Tuning a minibinder against a bacterial fasciclin protein

The target, a bacterial Beta-Ig-H3/fasciclin protein: MPDLLDTAINAGCFTTLVDAINAASMAQALKTEGPFTVFAPTDEAFSKLPSGTVETLLENIPDLIAILRYHIIPDQIILAADIPQNQSLETSEGSSVKIQVSDDSIHINEAKVINTDVKADNGVIHVIDSVIIPQSMGKLLALN

The starting design, a 68-residue minibinder: SNYKLSEKEREEIRKKIVANAEKLIKKGDDAGLLAFLLFQVIEVGMKDEDLAKESLKEIKEIYKKVKN

The binder's second and third helices lie across a largely hydrophobic target surface that includes F46, V54, I61, I65 and L68, with the charged E59 and R69 alongside. All structures and effects on binding here are computed, not measured. Each variant is built on the working design, the best so far, and compared with it. Mutations always name binder residues.

1. Q: Binder F39, in the second helix, rests on target L17. In the model, does F39N tighten or loosen the complex? A: It loosens it greatly, leaving no reliable placement for the binder. This arrangement probably depends on the ring's hydrophobic contact.

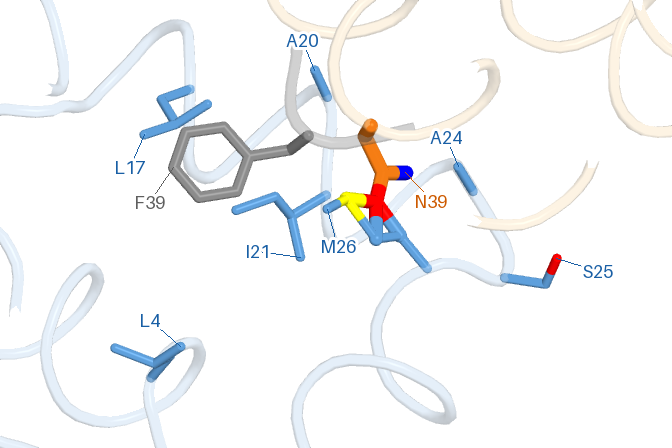
F39N near target L17, A20 and I21, with the old side chain gray, the new one orange and target residues blue. These views use one predicted model apiece and draw its polar contacts as dashes; the text follows the consensus of the predictions, so the two can differ.

2. Q: Binder E43, in the second helix, grazes target A27 and L30. What would you expect from E43V? A: Expect roughly unchanged binding. Valine meets target A29 while binder N20 loses target A23, perhaps an even trade. The mutation is not kept.

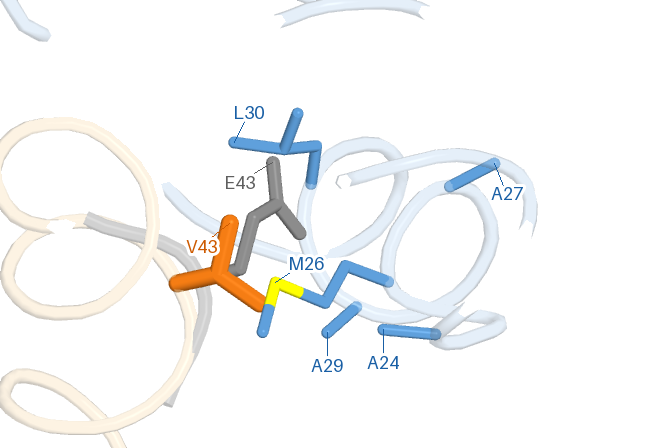
E43V near target A27, A29 and L30.

3. Q: Binder A35, in the second helix, sits against target F46. Does A35S weaken or strengthen predicted binding? A: It strengthens it, and A35S joins the working design. Serine is small enough to keep the F46 contact, but the contacts don't explain the gain.

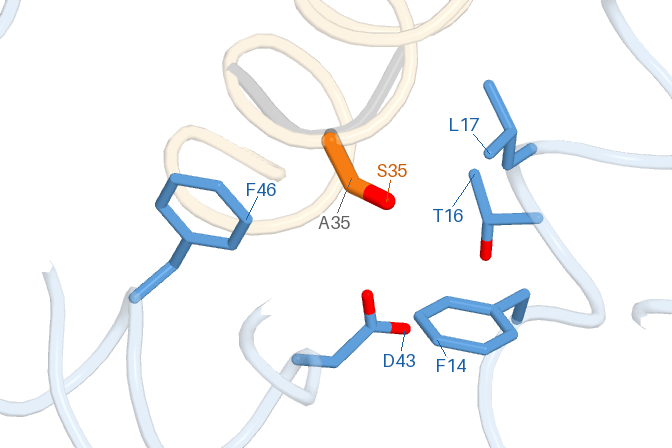
A35S near target D43 and F46.

4. Q: With S35 in place, binder F39 still touches target L17. Does F39N now tighten or loosen the modelled complex? A: It loosens it sharply, again with no dependable pose. The serine apparently cannot make up for the missing ring.

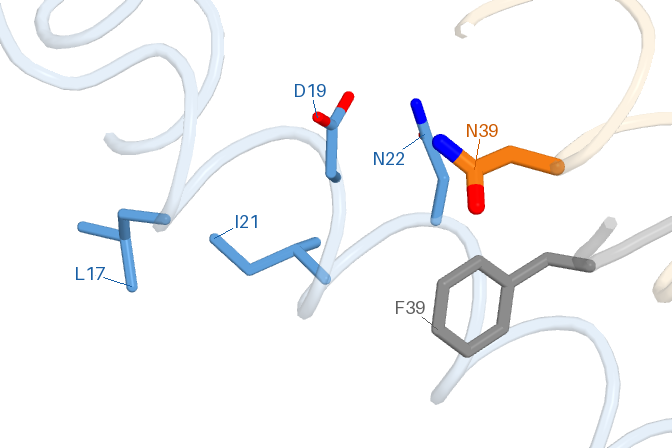
F39N near target L17, D19, I21 and N22.

5. Q: Binder D50, in the third helix, has no consistent target contact. What would you expect from D50K? A: Expect much weaker binding. Lysine finds no steady partner either, but the binder shifts. Its L33, L37 and L38 gain hydrophobic contacts, while I42 loses target I72, M46 loses target F36, and the G45 backbone loses its hydrogen bond to target R69. The charge reversal presumably acts indirectly.

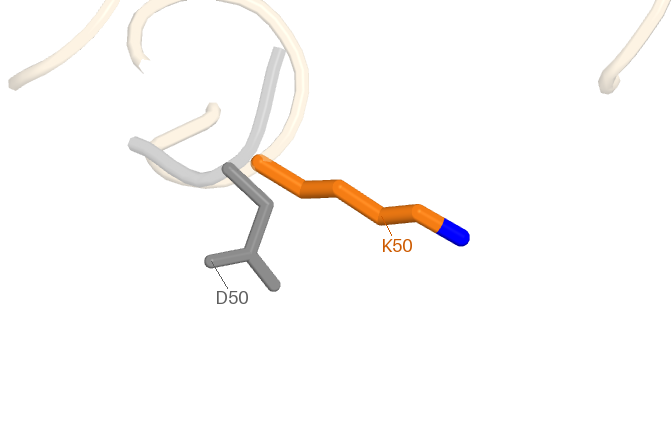
D50K with the designs superimposed and no target residue close enough to draw.

6. Q: Does F39S, replacing the ring that leans on target L17, weaken or strengthen predicted binding? A: It weakens it greatly. Serine only brushes target D19, A20 and A23, and the binder moves, losing contacts with target V54, R69 and I72. Serine is likely too small to hold this arrangement.

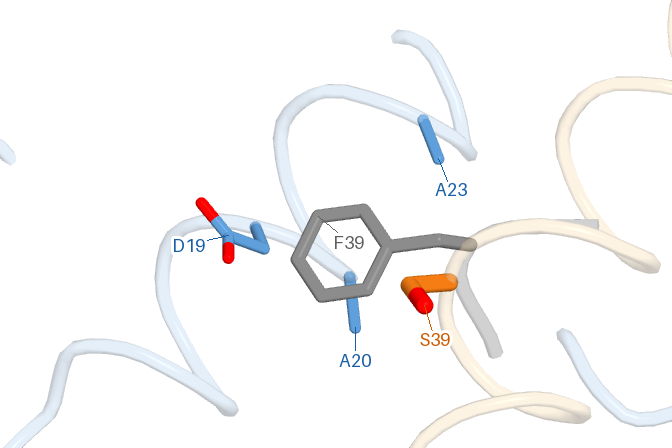
F39S near target D19, A20 and A23, with the designs superimposed.

7. Q: F39Y adds a hydroxyl to that same ring by target L17. Does it tighten or loosen the modelled complex? A: It loosens it, though less than asparagine or serine did. Tyrosine lies against target A8 in a shifted pose. Binder Y63 gains a hydrogen bond to target E55, but binder D30 approaches that same acid and M46 loses target I72. The hydroxyl may fit poorly in the ring's greasy spot.

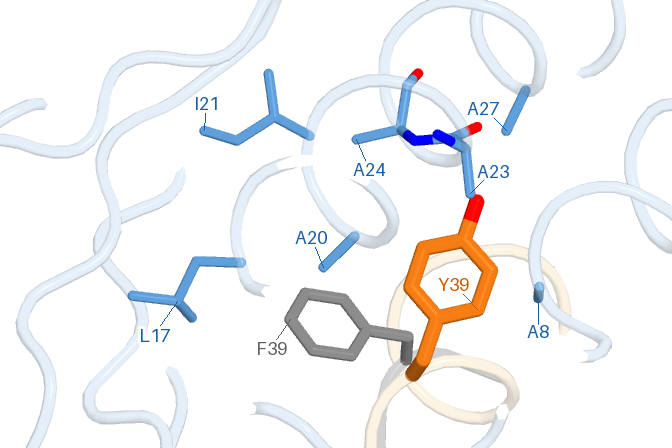
F39Y near target A8, L17 and A20.

8. Q: Binder K53, in the third helix, lies along target I65. What would you expect from K53R? A: Expect about the same binding, so lysine stays. Arginine skims target I61 and I65, and binder F39 picks up target L5. One long, positive side chain seems as good as the other.

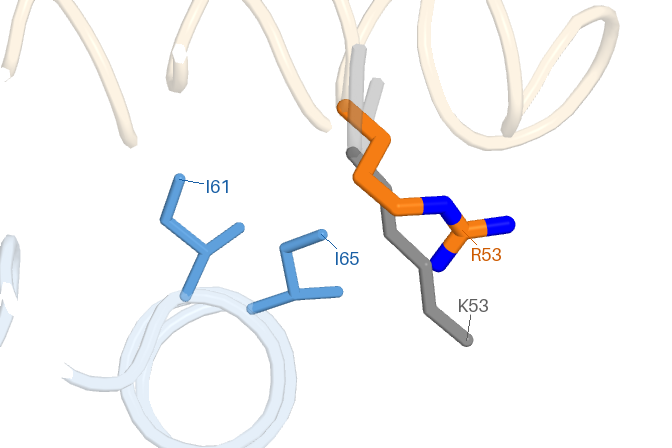
K53R near target I61 and I65.

9. Q: Binder L34 touches target F46 and V54, binder L56 touches I61, L64 and I65, and binder I59 grazes L58. Do L34E, L56Y and I59Q together weaken or strengthen predicted binding? A: They weaken it severely, and no credible pose emerges. Burying glutamate among hydrophobic residues is a plausible cause, but the mutations cannot be separated.

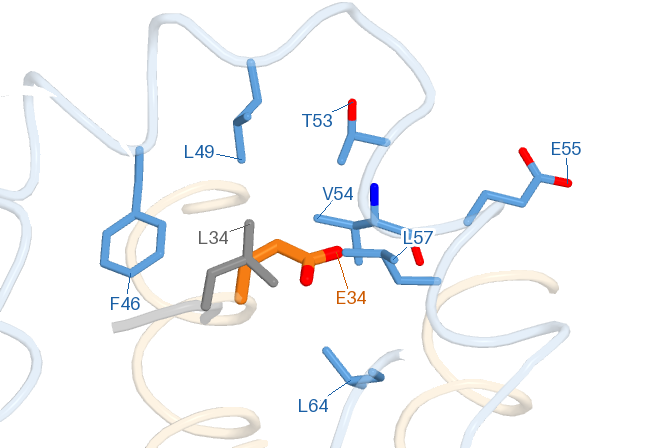
L34E near target F46, L49 and V54, with the designs superimposed.

10. Q: Binder A31, early in the second helix, nestles against target F46 and S47. Does A31Y tighten or loosen the modelled complex? A: It loosens it. Tyrosine reaches the same residues, so its bulk may crowd a spot that alanine already fills.

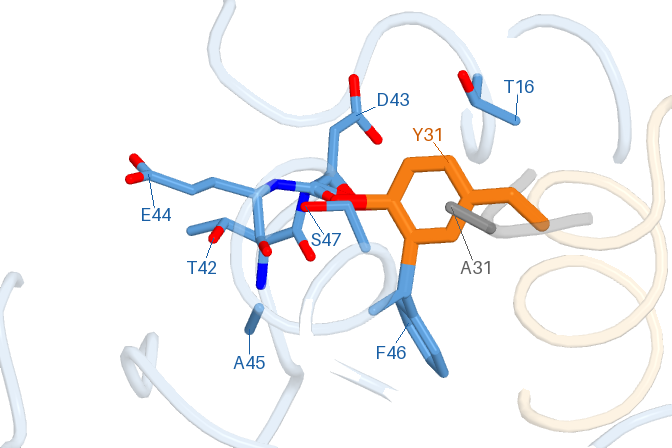
A31Y near target D43, F46 and S47.

11. Q: Binder L38, midway along the second helix, contacts target L68. What would you expect from L38K? A: Expect far weaker binding, with no convincing pose. Lysine probably brings a charge into the oily center of the interface, where shedding water is costly.

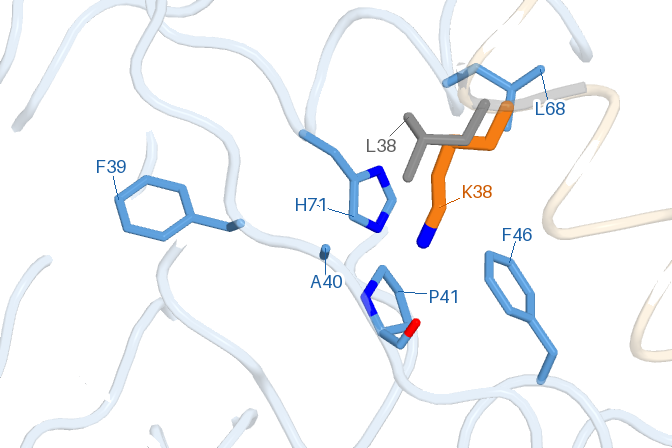
L38K near target A40, F46 and L68, with the designs superimposed.

12. Q: Binder L56, in the third helix, fits against target I61, L64 and I65. Does L56I weaken or strengthen predicted binding? A: It weakens it. Isoleucine keeps those neighbors, while binder Y63 hydrogen-bonds to target E55 and binder D30 moves near that like charge. Branching close to the backbone may spoil the fit.

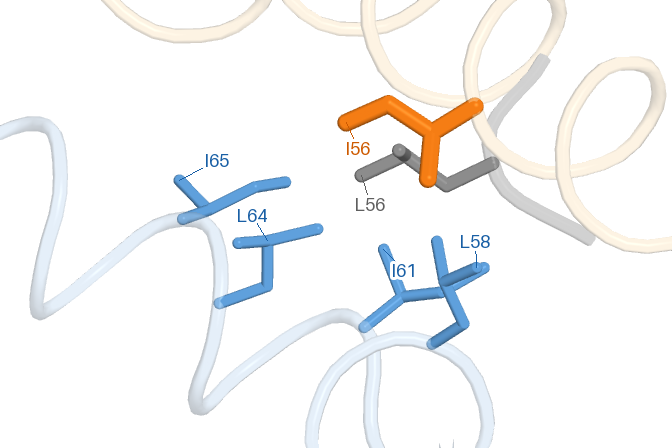
L56I near target I61, L64 and I65.

13. Q: Does L56W, putting a large ring where leucine meets target I61, L64 and I65, tighten or loosen the modelled complex? A: It loosens it. Tryptophan also reaches target L68, but binder M46 loses target I72. Taken with L56I, this suggests that leucine's shape matters more than added surface.

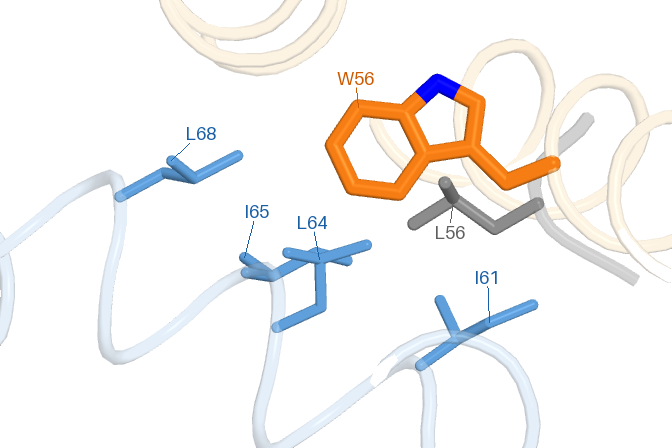
L56W near target I61, L64, I65 and L68.

14. Q: Binder V41, in the second helix, touches target L68. What would you expect from V41I? A: Expect stronger binding, and V41I enters the working design. Isoleucine spans target I65 and L68. Its extra carbon likely fills spare hydrophobic space, outweighing the loss of binder M46's contact with target I72.

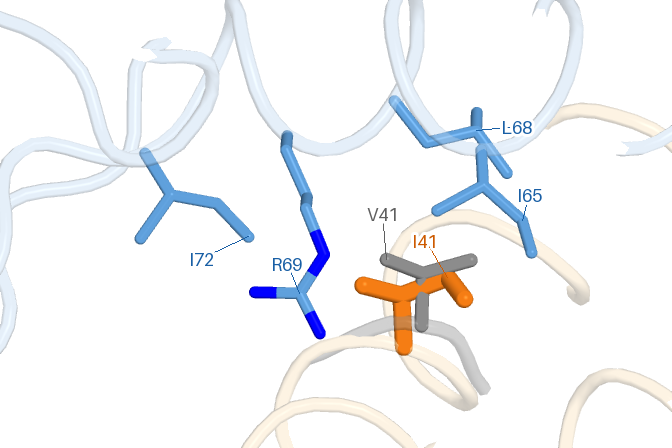
V41I near target I65, L68 and I72.

15. Q: Binder L37 grazes target L64 and L68, binder L38 touches A40 and L68, and binder L56 meets I61, L64 and I65. Do L37I, L38F and L56Q together weaken or strengthen predicted binding? A: They weaken it greatly. I37 settles on target L64, and F38 spreads to neighbors including target F46 and H71, but Q56 keeps only target I61. A polar residue at 56 or crowding at 38 could be responsible; neither is tested alone.

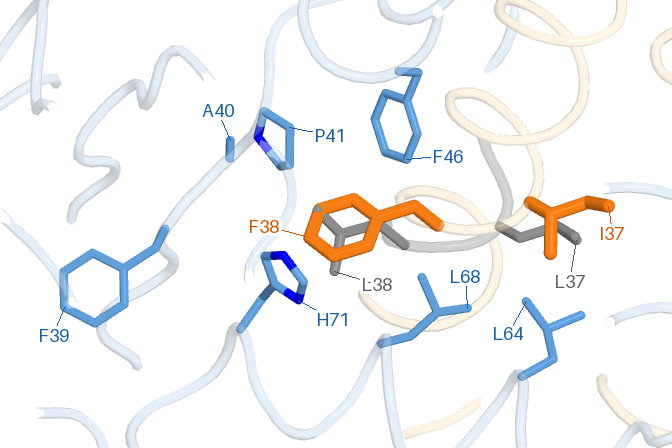
L38F and L37I near target F46, L64, L68 and H71.

16. Q: Binder I17, in the first helix, has no lasting target contact. Binder F39 now touches target L5, A8, L17 and I125, and binder K53 touches I65. Do I17T, F39N and K53V together tighten or loosen the modelled complex? A: They tighten it greatly, and all three join the working design. The binder shifts, placing N39 against target S25 and M26 with a hydrogen bond to the M26 backbone. Binder S35 hydrogen-bonds to target N22, L38 gains target M26, and I41 gains target I72. T17 still has no steady partner, and V53 only skims target I61 and I65. Since F39N alone fared badly, asparagine seems to need this new pose, which the accompanying mutations or the earlier V41I may allow. No single mutation can take the credit.

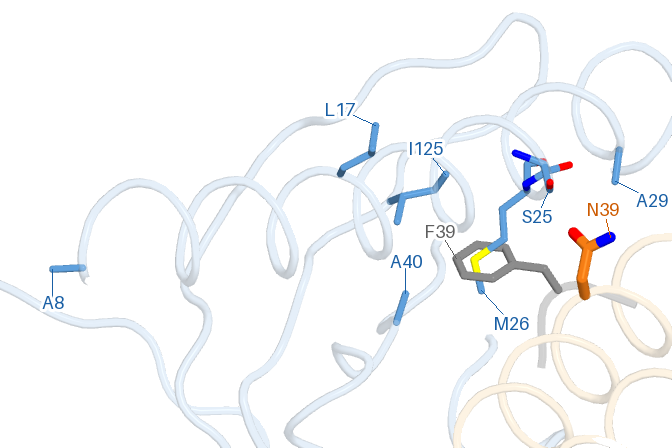
F39N near target L17, S25 and M26.

17. Q: Binder N39 hydrogen-bonds to the target M26 backbone, binder K47 forms a salt bridge with target E33, and binder K64 grazes target E59. What would you expect from N39D, K47A and K64E together? A: Expect weaker binding, so none is kept. The pose shifts and D39 has no steady contact. A47 touches E33 without a salt bridge, and E64 sits near the like-charged E59. The S35 hydrogen bond and L38's contact with M26 also go, though a repulsion between binder D29 and target D43 eases. Added negative charge may suit this surface poorly, but the individual effects are unknown.

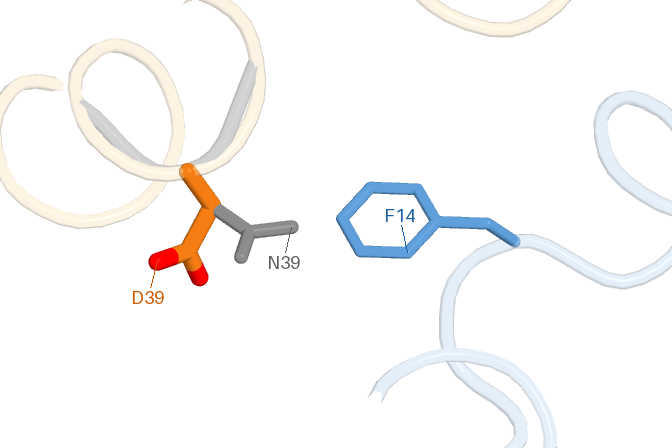
N39D near target F14, with the designs superimposed.

The best design overall is variant 16, carrying I17T, A35S, F39N, V41I and K53V. Its modelled interface is confident, and it is predicted to bind far better than the starting design.

Its sequence: SNYKLSEKEREEIRKKTVANAEKLIKKGDDAGLLSFLLNQIIEVGMKDEDLAVESLKEIKEIYKKVKN

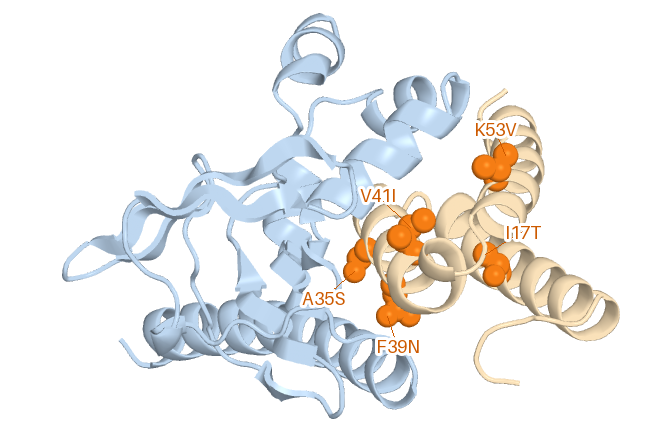
The final complex, with the target pale blue, the binder pale orange and side chains that differ from the start as orange spheres.

What does this target want? The predictions favor a hydrophobic core of well-fitted side chains. Binder L34 covers target F46 and V54, while L38, I41 and I42 cover the patch around target M26, L68 and I72. Binder M46 meets target F36, and Y63 meets V54 and L58. Isoleucine is preferred to valine at binder position 41, and leucine to isoleucine or tryptophan at 56. Beside target F46, small residues do well: alanine at 31 and serine at 35.

Around that core, the final model has hydrogen bonds from binder S35 and N39 to target N22 and M26. Salt bridges pair binder K47, E49 and K60 with target E33, R69 and E59, respectively. Position 39 depends on context, favoring phenylalanine in the original pose and asparagine as part of the combination that shifts it.

The predictions argue against charge in the core, large rings at 31 or 56, and probably extra acids facing the target's own. They also favor keeping binder D50 over lysine, even though it has no steady contact with the target.